# Editing a helical minibinder against VapD

The starting design was a 67-residue minibinder of three helices, with the first two lying against a mostly helical surface of the bacterial endoribonuclease VapD. Nothing was measured in a lab: every structure was computed, and each effect was judged from a model's assessment of the interface.

Target sequence: MYAIAFDLKVSDLEQHYSGNSYNNAYGDIKKYLETKGFTRQQGSVYFGDPDQVDAVKCVMAVNALSNQFPWFKQCVTDIRMLRIEENNDLTPAL

Starting binder: SEERRRRQREENRREYREFLKNFLKKPRREKRRLIRAFGIALGLMAEDGSENYADALEALRIMLRNQ

The two are predicted to dock like this:
Amino acid sequence: MYAIAFDLKVSDLEQHYSGNSYNNAYGDIKKYLETKGFTRQQGSVYFGDPDQVDAVKCVMAVNALSNQFPWFKQCVTDIRMLRIEENNDLTPAL
Amino acid sequence: SEERRRRQREENRREYREFLKNFLKKPRREKRRLIRAFGIALGLMAEDGSENYADALEALRIMLRNQ
């Protein structure tokens, strides 16, 4: 299973995002990545549907995201693909 | 279900073909950056490796056909 993880710098969002609030930028990204087979897990970590998403799709999705929102490239500080072997719920350890 | 997976594979093939068509029209610098990203993501290139545009482009075409 693959995931895309990224960080955005708020000061760059305030400068380059044209919406009313930079929080709308996160909403725009979420809606767009959901159309590409990703689901937000926590923060800016998006898990790809294993039936749809492989490493090639991750690269294509990041490229498509940067084309859809020209401000994204200006605001991203780190973006990476993660190969995830297991995703386990640790609630029982609480 | 088997039917959902079949539809998903067909949609993936269409998306990959469309990406390739648009990719071939991109400026050379953009093509090189994307080929590097694919090579890194697939473990075919080191992060600091020199680019071999022709080999990387052919590898991308093969990967997209094998989807």
């Amino acid at each position: 299973m693959y995931a895309i993880a990224f960080d955005l710098k708020v000061s760059d969002l305030e400068q380059h995002y044209s919406g009313n609030s930079y929080n709308n930028a996160y909403g725009d990204i979420k809606k767009y990545l959901e159309t590409k087979g990703f689901t937000r897990q926590q923060g800016s970590v998006y898990f790809g549907d294993p039936d749809q998403v492989d490493a090639v799709k991750c690269v294509m999705a990041v490229n498509a995201l940067s084309n859809q929102f020209p401000w994204f490239k200006q605001c991203v500080t780190d973006i990476r693909m993660l190969r995830i072997e297991e995703n386990n719920d640790l609630t029982p350890a609480l | 279900s088997e039917e959902r997976r079949r539809r998903q594979r067909e949609e993936n093939r269409r998306e990959y073909r469309e990406f390739l068509k648009n990719f071939l029209k991109k400026p050379r610098r953009e093509k090189r950056r994307l080929i590097r990203a694919f090579g890194i993501a697939l473990g075919l290139m080191a992060e600091d490796g020199s680019e071999n545009y022709a080999d990387a482009l052919e590898a991308l075409r093969i990967m997209l056909r094998n989807q």

On the binder's first helix, E15, Y16 and F19 gathered around target M60. N12 and E15 made polar contacts with target K57, and Y16 hydrogen-bonded to target D54. On the second helix, F38 covered the hydrophobic patch of target V56, V59 and M60, flanked by L34, A41 and L42. Throughout, VapD residues are marked as the target's, and all others belong to the binder.

## Round 1: F19Y and L42A

F19 had rested on target M60, and L42 on target V56. Predicted binding was stronger, and both edits were kept. Y19 still met target M60, and its hydroxyl added a hydrogen bond to target N63. A42 only grazed target V56, while A37 and A41 settled onto target V59 and A55, respectively. The new bond, the reseated helix or both may have contributed.

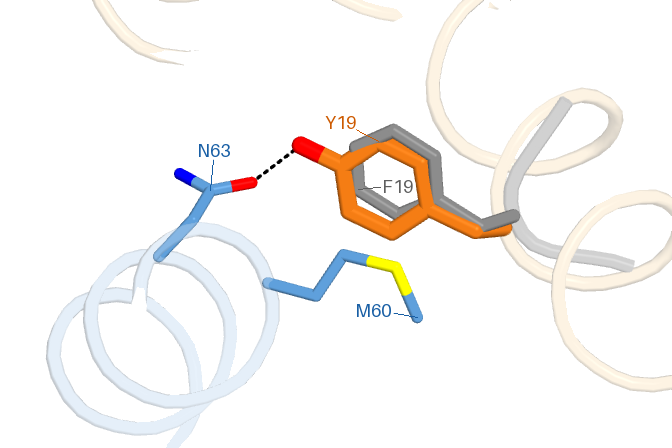
F19Y beside target M60 and N63, with the old side chain in gray, the new one in orange and target residues in blue. Only one of the repeated predictions is pictured each time, with dashes for its possible hydrogen bonds; the text counts only contacts that most of the models share.

## Round 2: R7A and Y19F

R7, early in the first helix, had no lasting target contact, whereas Y19 met target M60 and N63. By the model, this variant was far less likely to bind. A7 made no contact either, F19 lost the hydrogen bond to target N63, and L44 left target Y2 and A55. The missing hydroxyl was a plausible cause, though this round could not separate the edits.

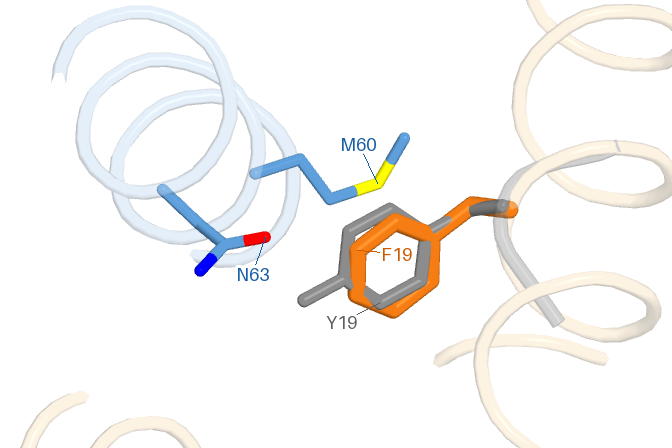
Y19F with target M60 and N63.

## Round 3: M45L

M45, on the second helix, lay against target D54 and V56. The predicted effect was positive, and L45 joined the best design so far. Leucine held those contacts and also reached target A55. Its branched, less flexible side chain probably fitted this spot more snugly than methionine.

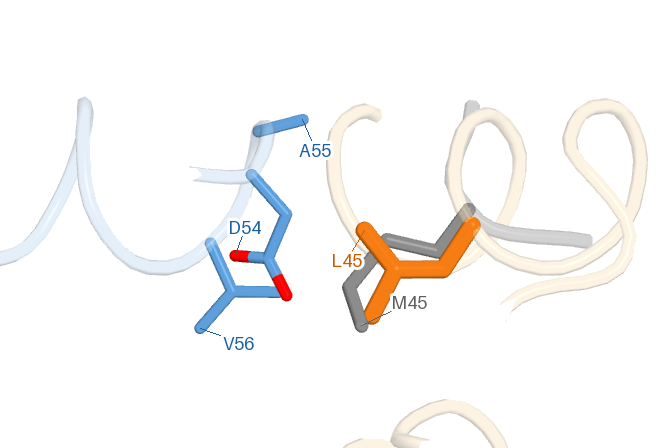
M45L with target D54, A55 and V56.

## Round 4: Q8E and A42L

Q8, on the first helix, brushed target D51, Q52 and K57, and A42 grazed target V56. The pair was expected to hurt greatly and was dropped. E8 sat near the acidic target D49 and D51, L42 pressed on target V56, and the binder shifted. Repulsion between like charges may have contributed to the move.

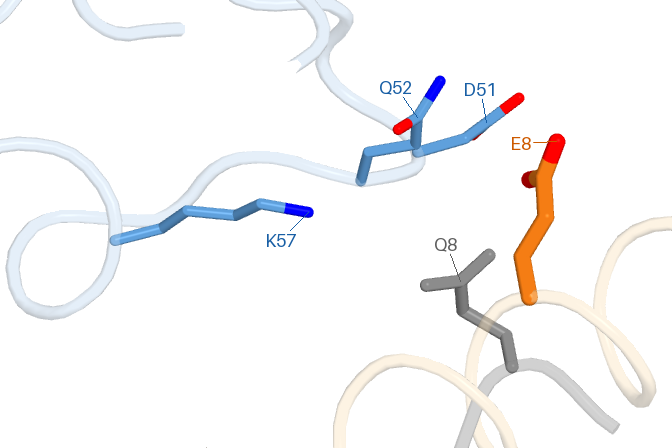
Q8E near target D51, Q52 and K57.

## Round 5: L44K and A56G

L44, on the second helix, covered target Y2 and A55, while A56, on the third, just reached target V56. Predicted binding became much weaker. K44 retained only target A55, and G56 had no stable contact. Lysine probably covered the target's aromatic ring poorly, and glycine may have loosened its helix.

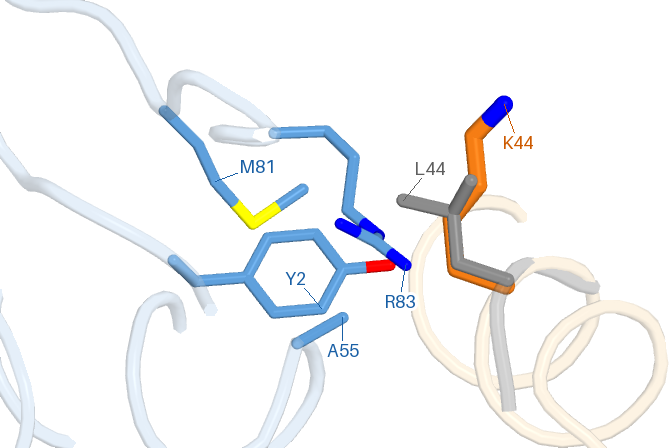
L44K among target Y2, A55, M81 and R83.

## Round 6: E15W and A42M

E15 formed a salt bridge with target K57 and leaned on target M60, while A42 lightly touched target V56. The predicted effect was strongly negative. The binder moved, placing W15 against target K36 and A64 and M42 against target V56, and N12 lost its hydrogen bond to target K57. Trading a charge pair for a bulky ring may have unseated the first helix.

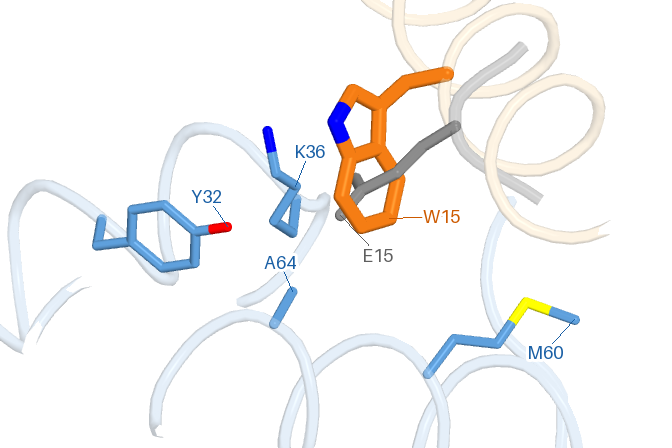
E15W with target Y32, K36, M60 and A64, the old binder overlaid on the new pose.

## Round 7: L34H and L45T

These leucines sat toward opposite ends of the second helix, L34 against target N63 and L45 against target D54, A55 and V56. The model found the variant much less likely to bind. It could not place the binder reliably, so no new contacts could be read. More polar side chains plausibly weakened the packing at either end.

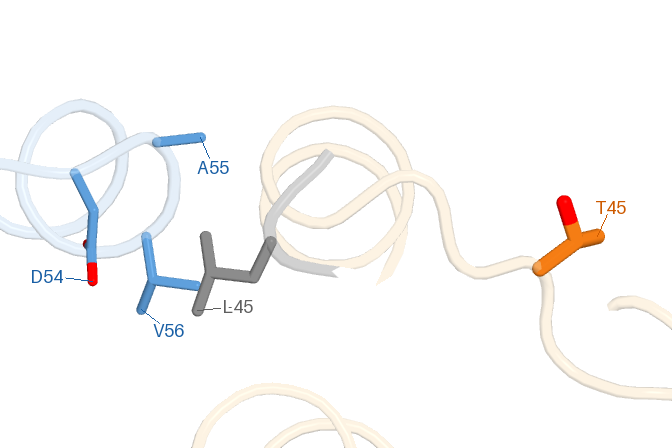
L45T overlaid on the earlier design's pose, with target D54, A55 and V56.

## Round 8: Y19K and A41Q

Y19 engaged target M60 and N63, and A41 sat close against target A55 and V56. Predicted binding fell sharply. No dependable arrangement of the complex emerged, leaving the cause uncertain. Lysine removed an aromatic contact surface, and glutamine may have been too long and polar for the space alanine occupied.

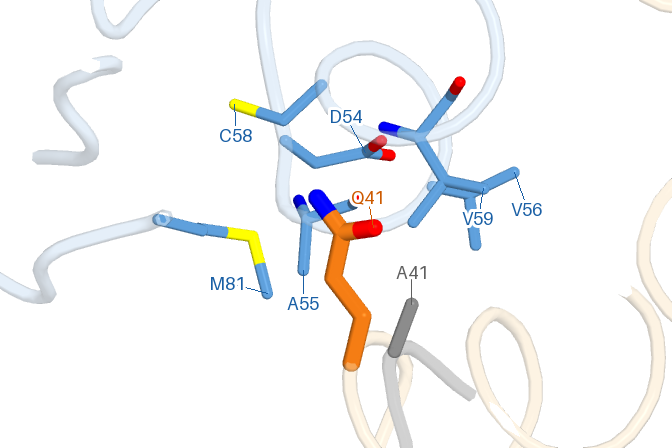
A41Q overlaid on the earlier design's pose, with target D54, A55, V56, C58, V59 and M81.

## Round 9: L44F and L45F

L44 touched target Y2 and A55, and its neighbor L45 touched target D54, A55 and V56. Together the edits were expected to hurt badly. The binder shifted, neither phenylalanine held a contact, and D48 lost its hydrogen bond to target Y2. Adjacent rings were perhaps too bulky to seat this end of the helix, despite being hydrophobic.

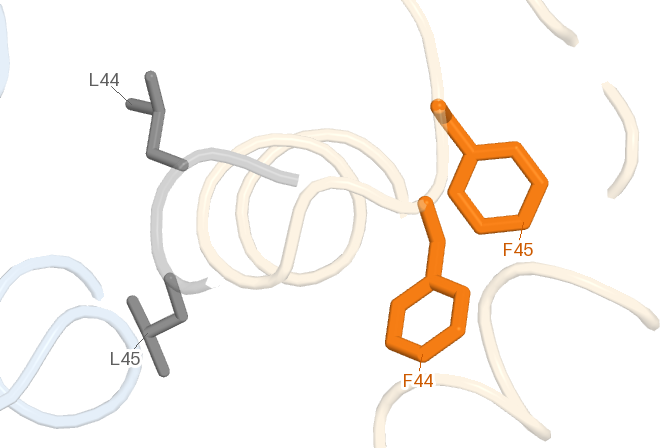
L44F and L45F, with the old binder overlaid on the new pose.

## Round 10: Y16W and L45F

Y16 lay across target V56 and M60, and L45 across target D54, A55 and V56. Binding was predicted to be far weaker. Both larger residues kept the same partners, although N12 exchanged its hydrogen bond to target K57 for one to the backbone of target Q52. The contacts did little to explain so large a loss.

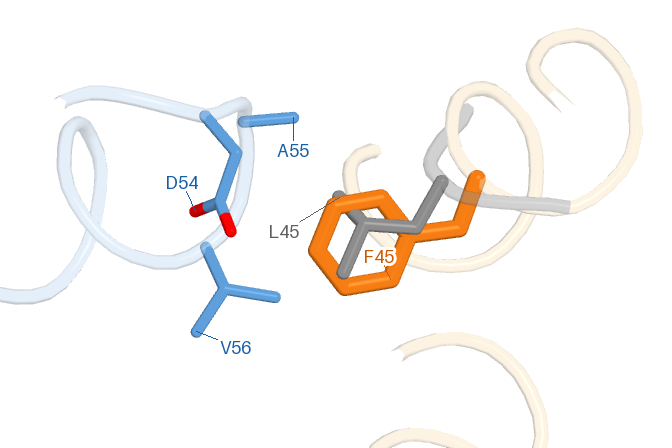
L45F against target D54, A55 and V56.

## Round 11: A41I and S50N

A41 nestled against target A55 and V56, while S50, in the loop after the second helix, skimmed target D54. This design was much less likely to bind, by the model. I41 additionally reached target V59 and M81, and N50 had no lasting contact. Meanwhile A37 left target V59, and L45 left target D54. Isoleucine may have acted as a wedge, gaining contacts at its neighbors' expense.

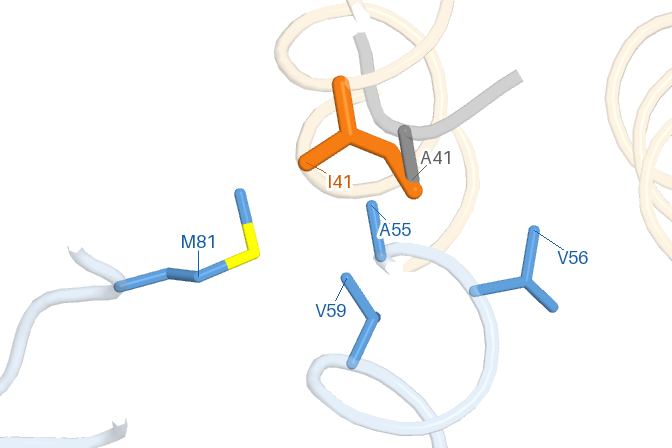
A41I with target A55, V56, V59 and M81.

## Round 12: Y16R and F38W

Y16 and F38 shared target V56 and M60, and F38 also met target V59. The predicted effect was large and negative. Both replacements kept those partners, and R16 added a salt bridge to target D54. However, A41 lost target V56 and L44 lost target Y2, suggesting that the edits disturbed the surrounding fit by more than a salt bridge could repay.

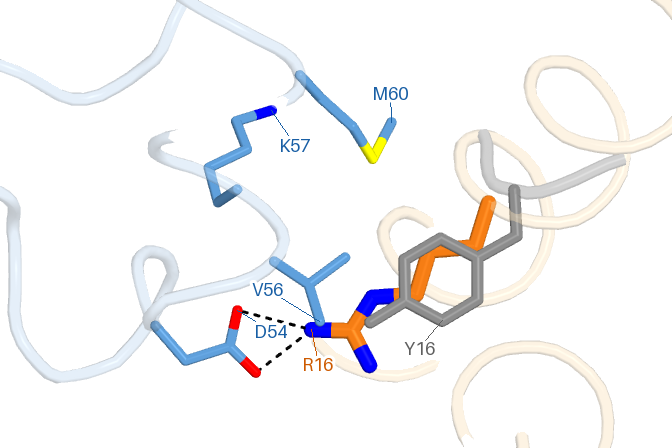
Y16R with target D54, V56, K57 and M60.

## Round 13: L34D

L34 rested against target N63. This edit alone made predicted binding much weaker, and the model found no reliable placement for the binder. Although the target residue was polar, it apparently suited a nonpolar neighbor. Aspartate is short, costly to bury and poor at supporting a helix, any of which could have mattered.

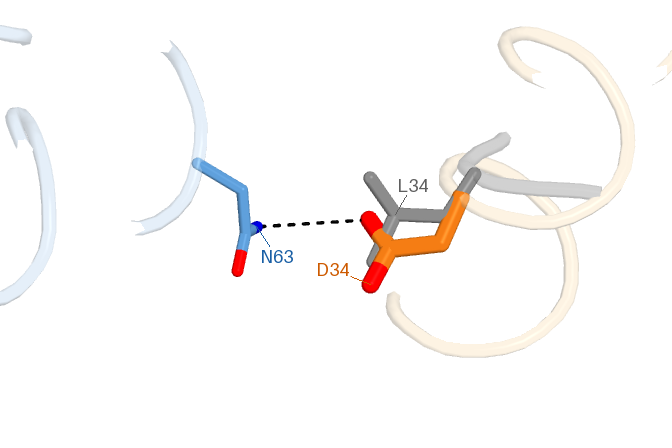
L34D beside target N63.

## Round 14: Y19F

Y19 lay on target M60 and hydrogen-bonded to target N63. Removing its hydroxyl was expected to hurt severely. F19 kept target M60 but lost the bond, and the binder shifted, drawing A41 off target A55 and V56 and L44 off target Y2. In this particular design, the hydrogen bond seemed to hold the wider interface in position.

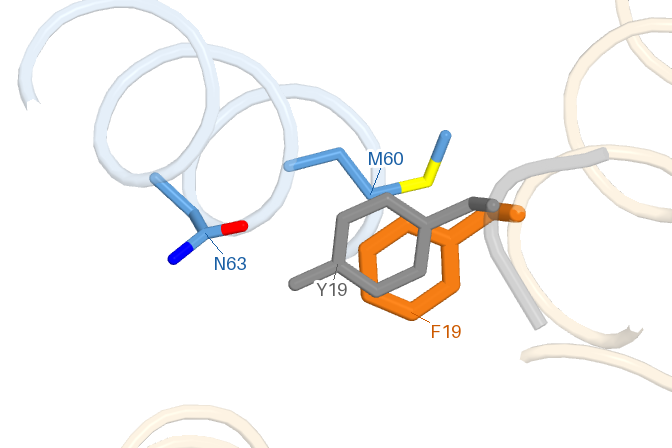
Y19F next to target M60 and N63.

## Round 15: A42L and S50N

A42 had only glancing contact with target V56, as did S50 with target D54. The model rated the variant more likely to bind, and it became the best design so far. L42 and N50 touched those partners just as lightly. Elsewhere, loop residue K26 gained a hydrogen bond to target N67, and Y19 lost its bond to target N63.

The local contacts did not explain the gain. Each edit had earlier appeared in a losing pair, which showed the risk of judging one edit from a combined result.

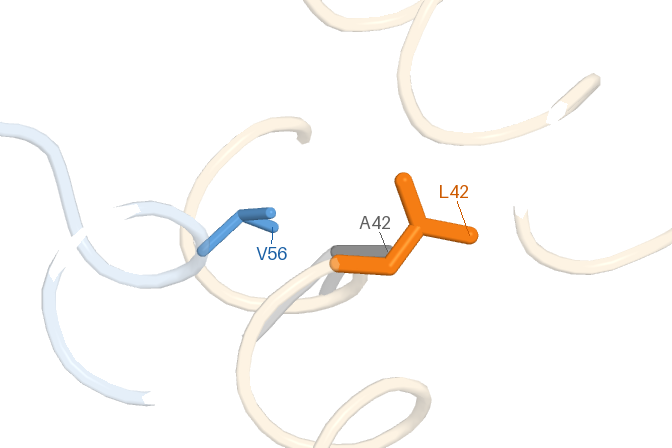
A42L beside target V56.

## Round 16: Y19F and K21E

Y19 now rested on target M60 and N63 without a hydrogen bond, and K21, on the same helix, had no regular target contact. Predicted binding strengthened, and both edits were carried forward. F19 kept the same packing, E21 stayed off the target, and E30 gained a salt bridge to target K73.

Unlike in round 14, the hydroxyl had no bond to target N63 to lose, which probably made it dispensable. K21E may have acted indirectly through the binder's charge, but neither edit could be credited alone.

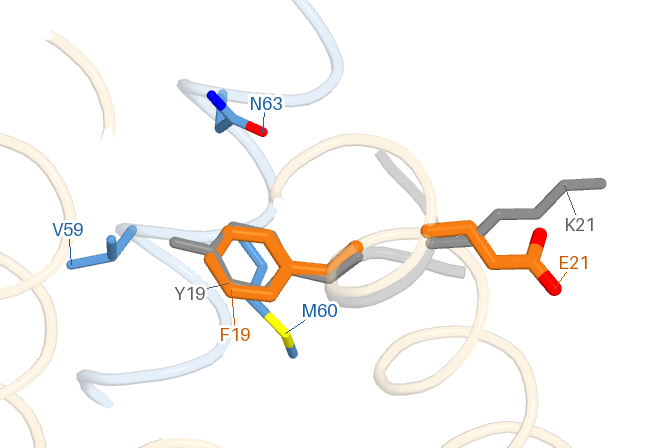
Y19F and K21E, with target V59, M60 and N63.

## Round 17: F38L and L44Y

F38 covered target V56 and M60, and L44 covered target Y2 and A55. Predicted binding was essentially unchanged, so the best design so far stood. L38 touched target V56 and V59, while Y44 kept the old partners and added target M81 and R83. Either both edits were tolerated or a gain at one offset a loss at the other.

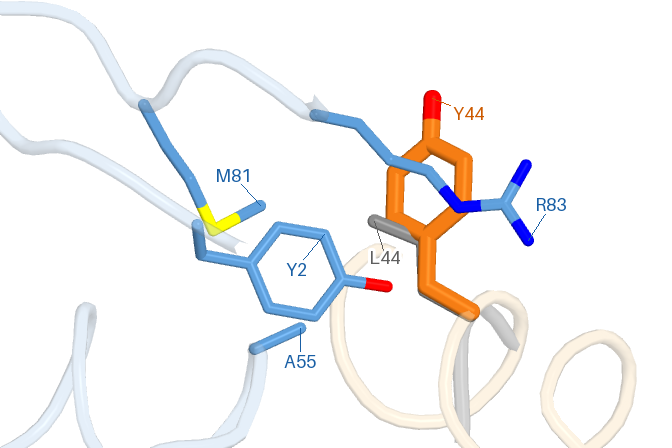
L44Y among target Y2, A55, M81 and R83.

## Round 18: Y16F and N50D

Y16 sat on target V56 and M60, and N50 brushed target D54. The predicted effect was negative, and neither edit was kept. F16 preserved the packing, while D50 pressed against target D54. Bringing like charges together was the likelier cause, though a cost from losing the tyrosine hydroxyl could not be excluded.

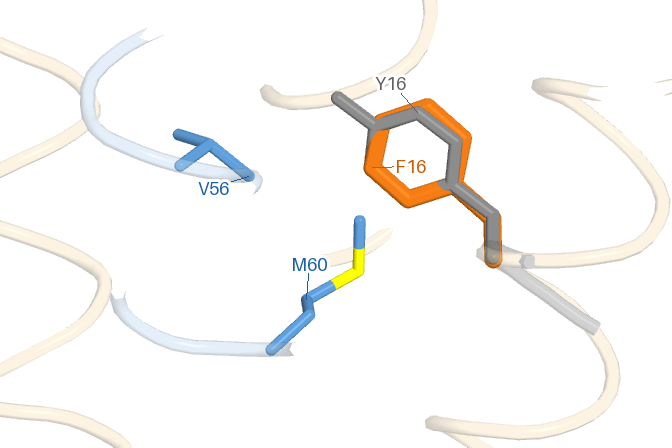
Y16F against target V56 and M60.

## Round 19: E15W and F19Y

E15 was salt-bridged to target K57, and F19 lay against target M60 and N63. By the model, the variant was less likely to bind, and it was set aside. W15 spread over target K36, K57, M60 and A61, and Y19 packed as before without regaining its hydrogen bond. The salt bridge to target K57 vanished, as did that between E30 and target K73. The broader packing probably failed to replace them.

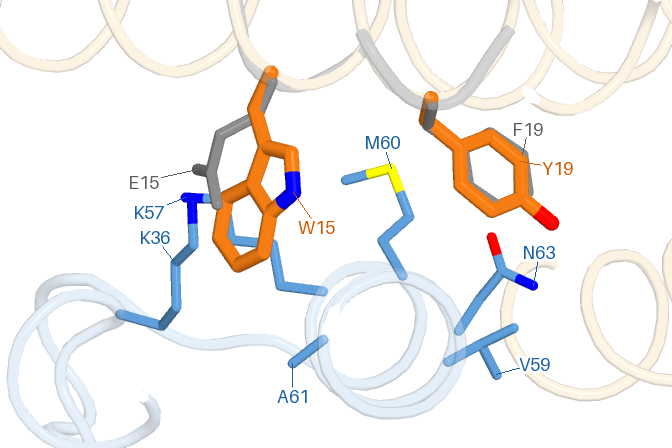
E15W and F19Y with target K36, K57, V59, M60, A61 and N63.

## The final design

The best design overall came from round 16: SEERRRRQREENRREYREFLENFLKKPRREKRRLIRAFGIALGLLAEDGNENYADALEALRIMLRNQ

It was far more likely to bind than the start, by the model, and its interface was predicted with confidence. It differed only by K21E, M45L and S50N, since positions 19 and 42 had returned to their original residues.

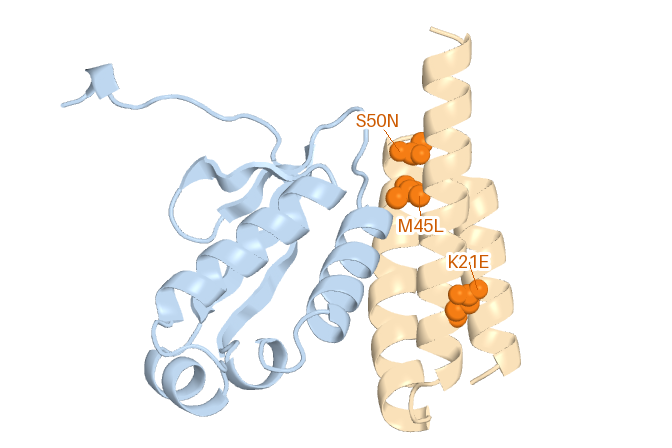
The final complex, with the target in pale blue, the binder in pale orange and side chains that differ from the start as orange spheres.

## What VapD wants from a binder

The predictions favored a closely fitted hydrophobic face over target A55, V56, V59 and M60. Aromatic residues at binder positions 16, 19 and 38 carried its center, with small alanines at 37 and 41 and leucines at 34, 44 and 45. Single edits supported leucine over methionine at 45 and over aspartate at 34, while L38 and Y44 were acceptable together. Tyrosine at 19 was favored in designs where it could hydrogen-bond to target N63, and phenylalanine served otherwise.

Around that face, the favored design offered complementary polar groups: N12 and E15 for target K57, K26 for target N67, E30 for target K73, and E47 and D48 for target R83, with D48 also bonding to target Y2.

The predictions disfavored designs with acids at 8 or 50 near the target's aspartates, tryptophan at 15 or 16, arginine at 16, larger residues at 41, lysine at 44, or phenylalanine or threonine at 45. These warnings came from paired edits and so were less certain. Extra contacts from a bigger side chain did not by themselves improve predicted binding, and preserving the neighbors' fit appeared to matter more.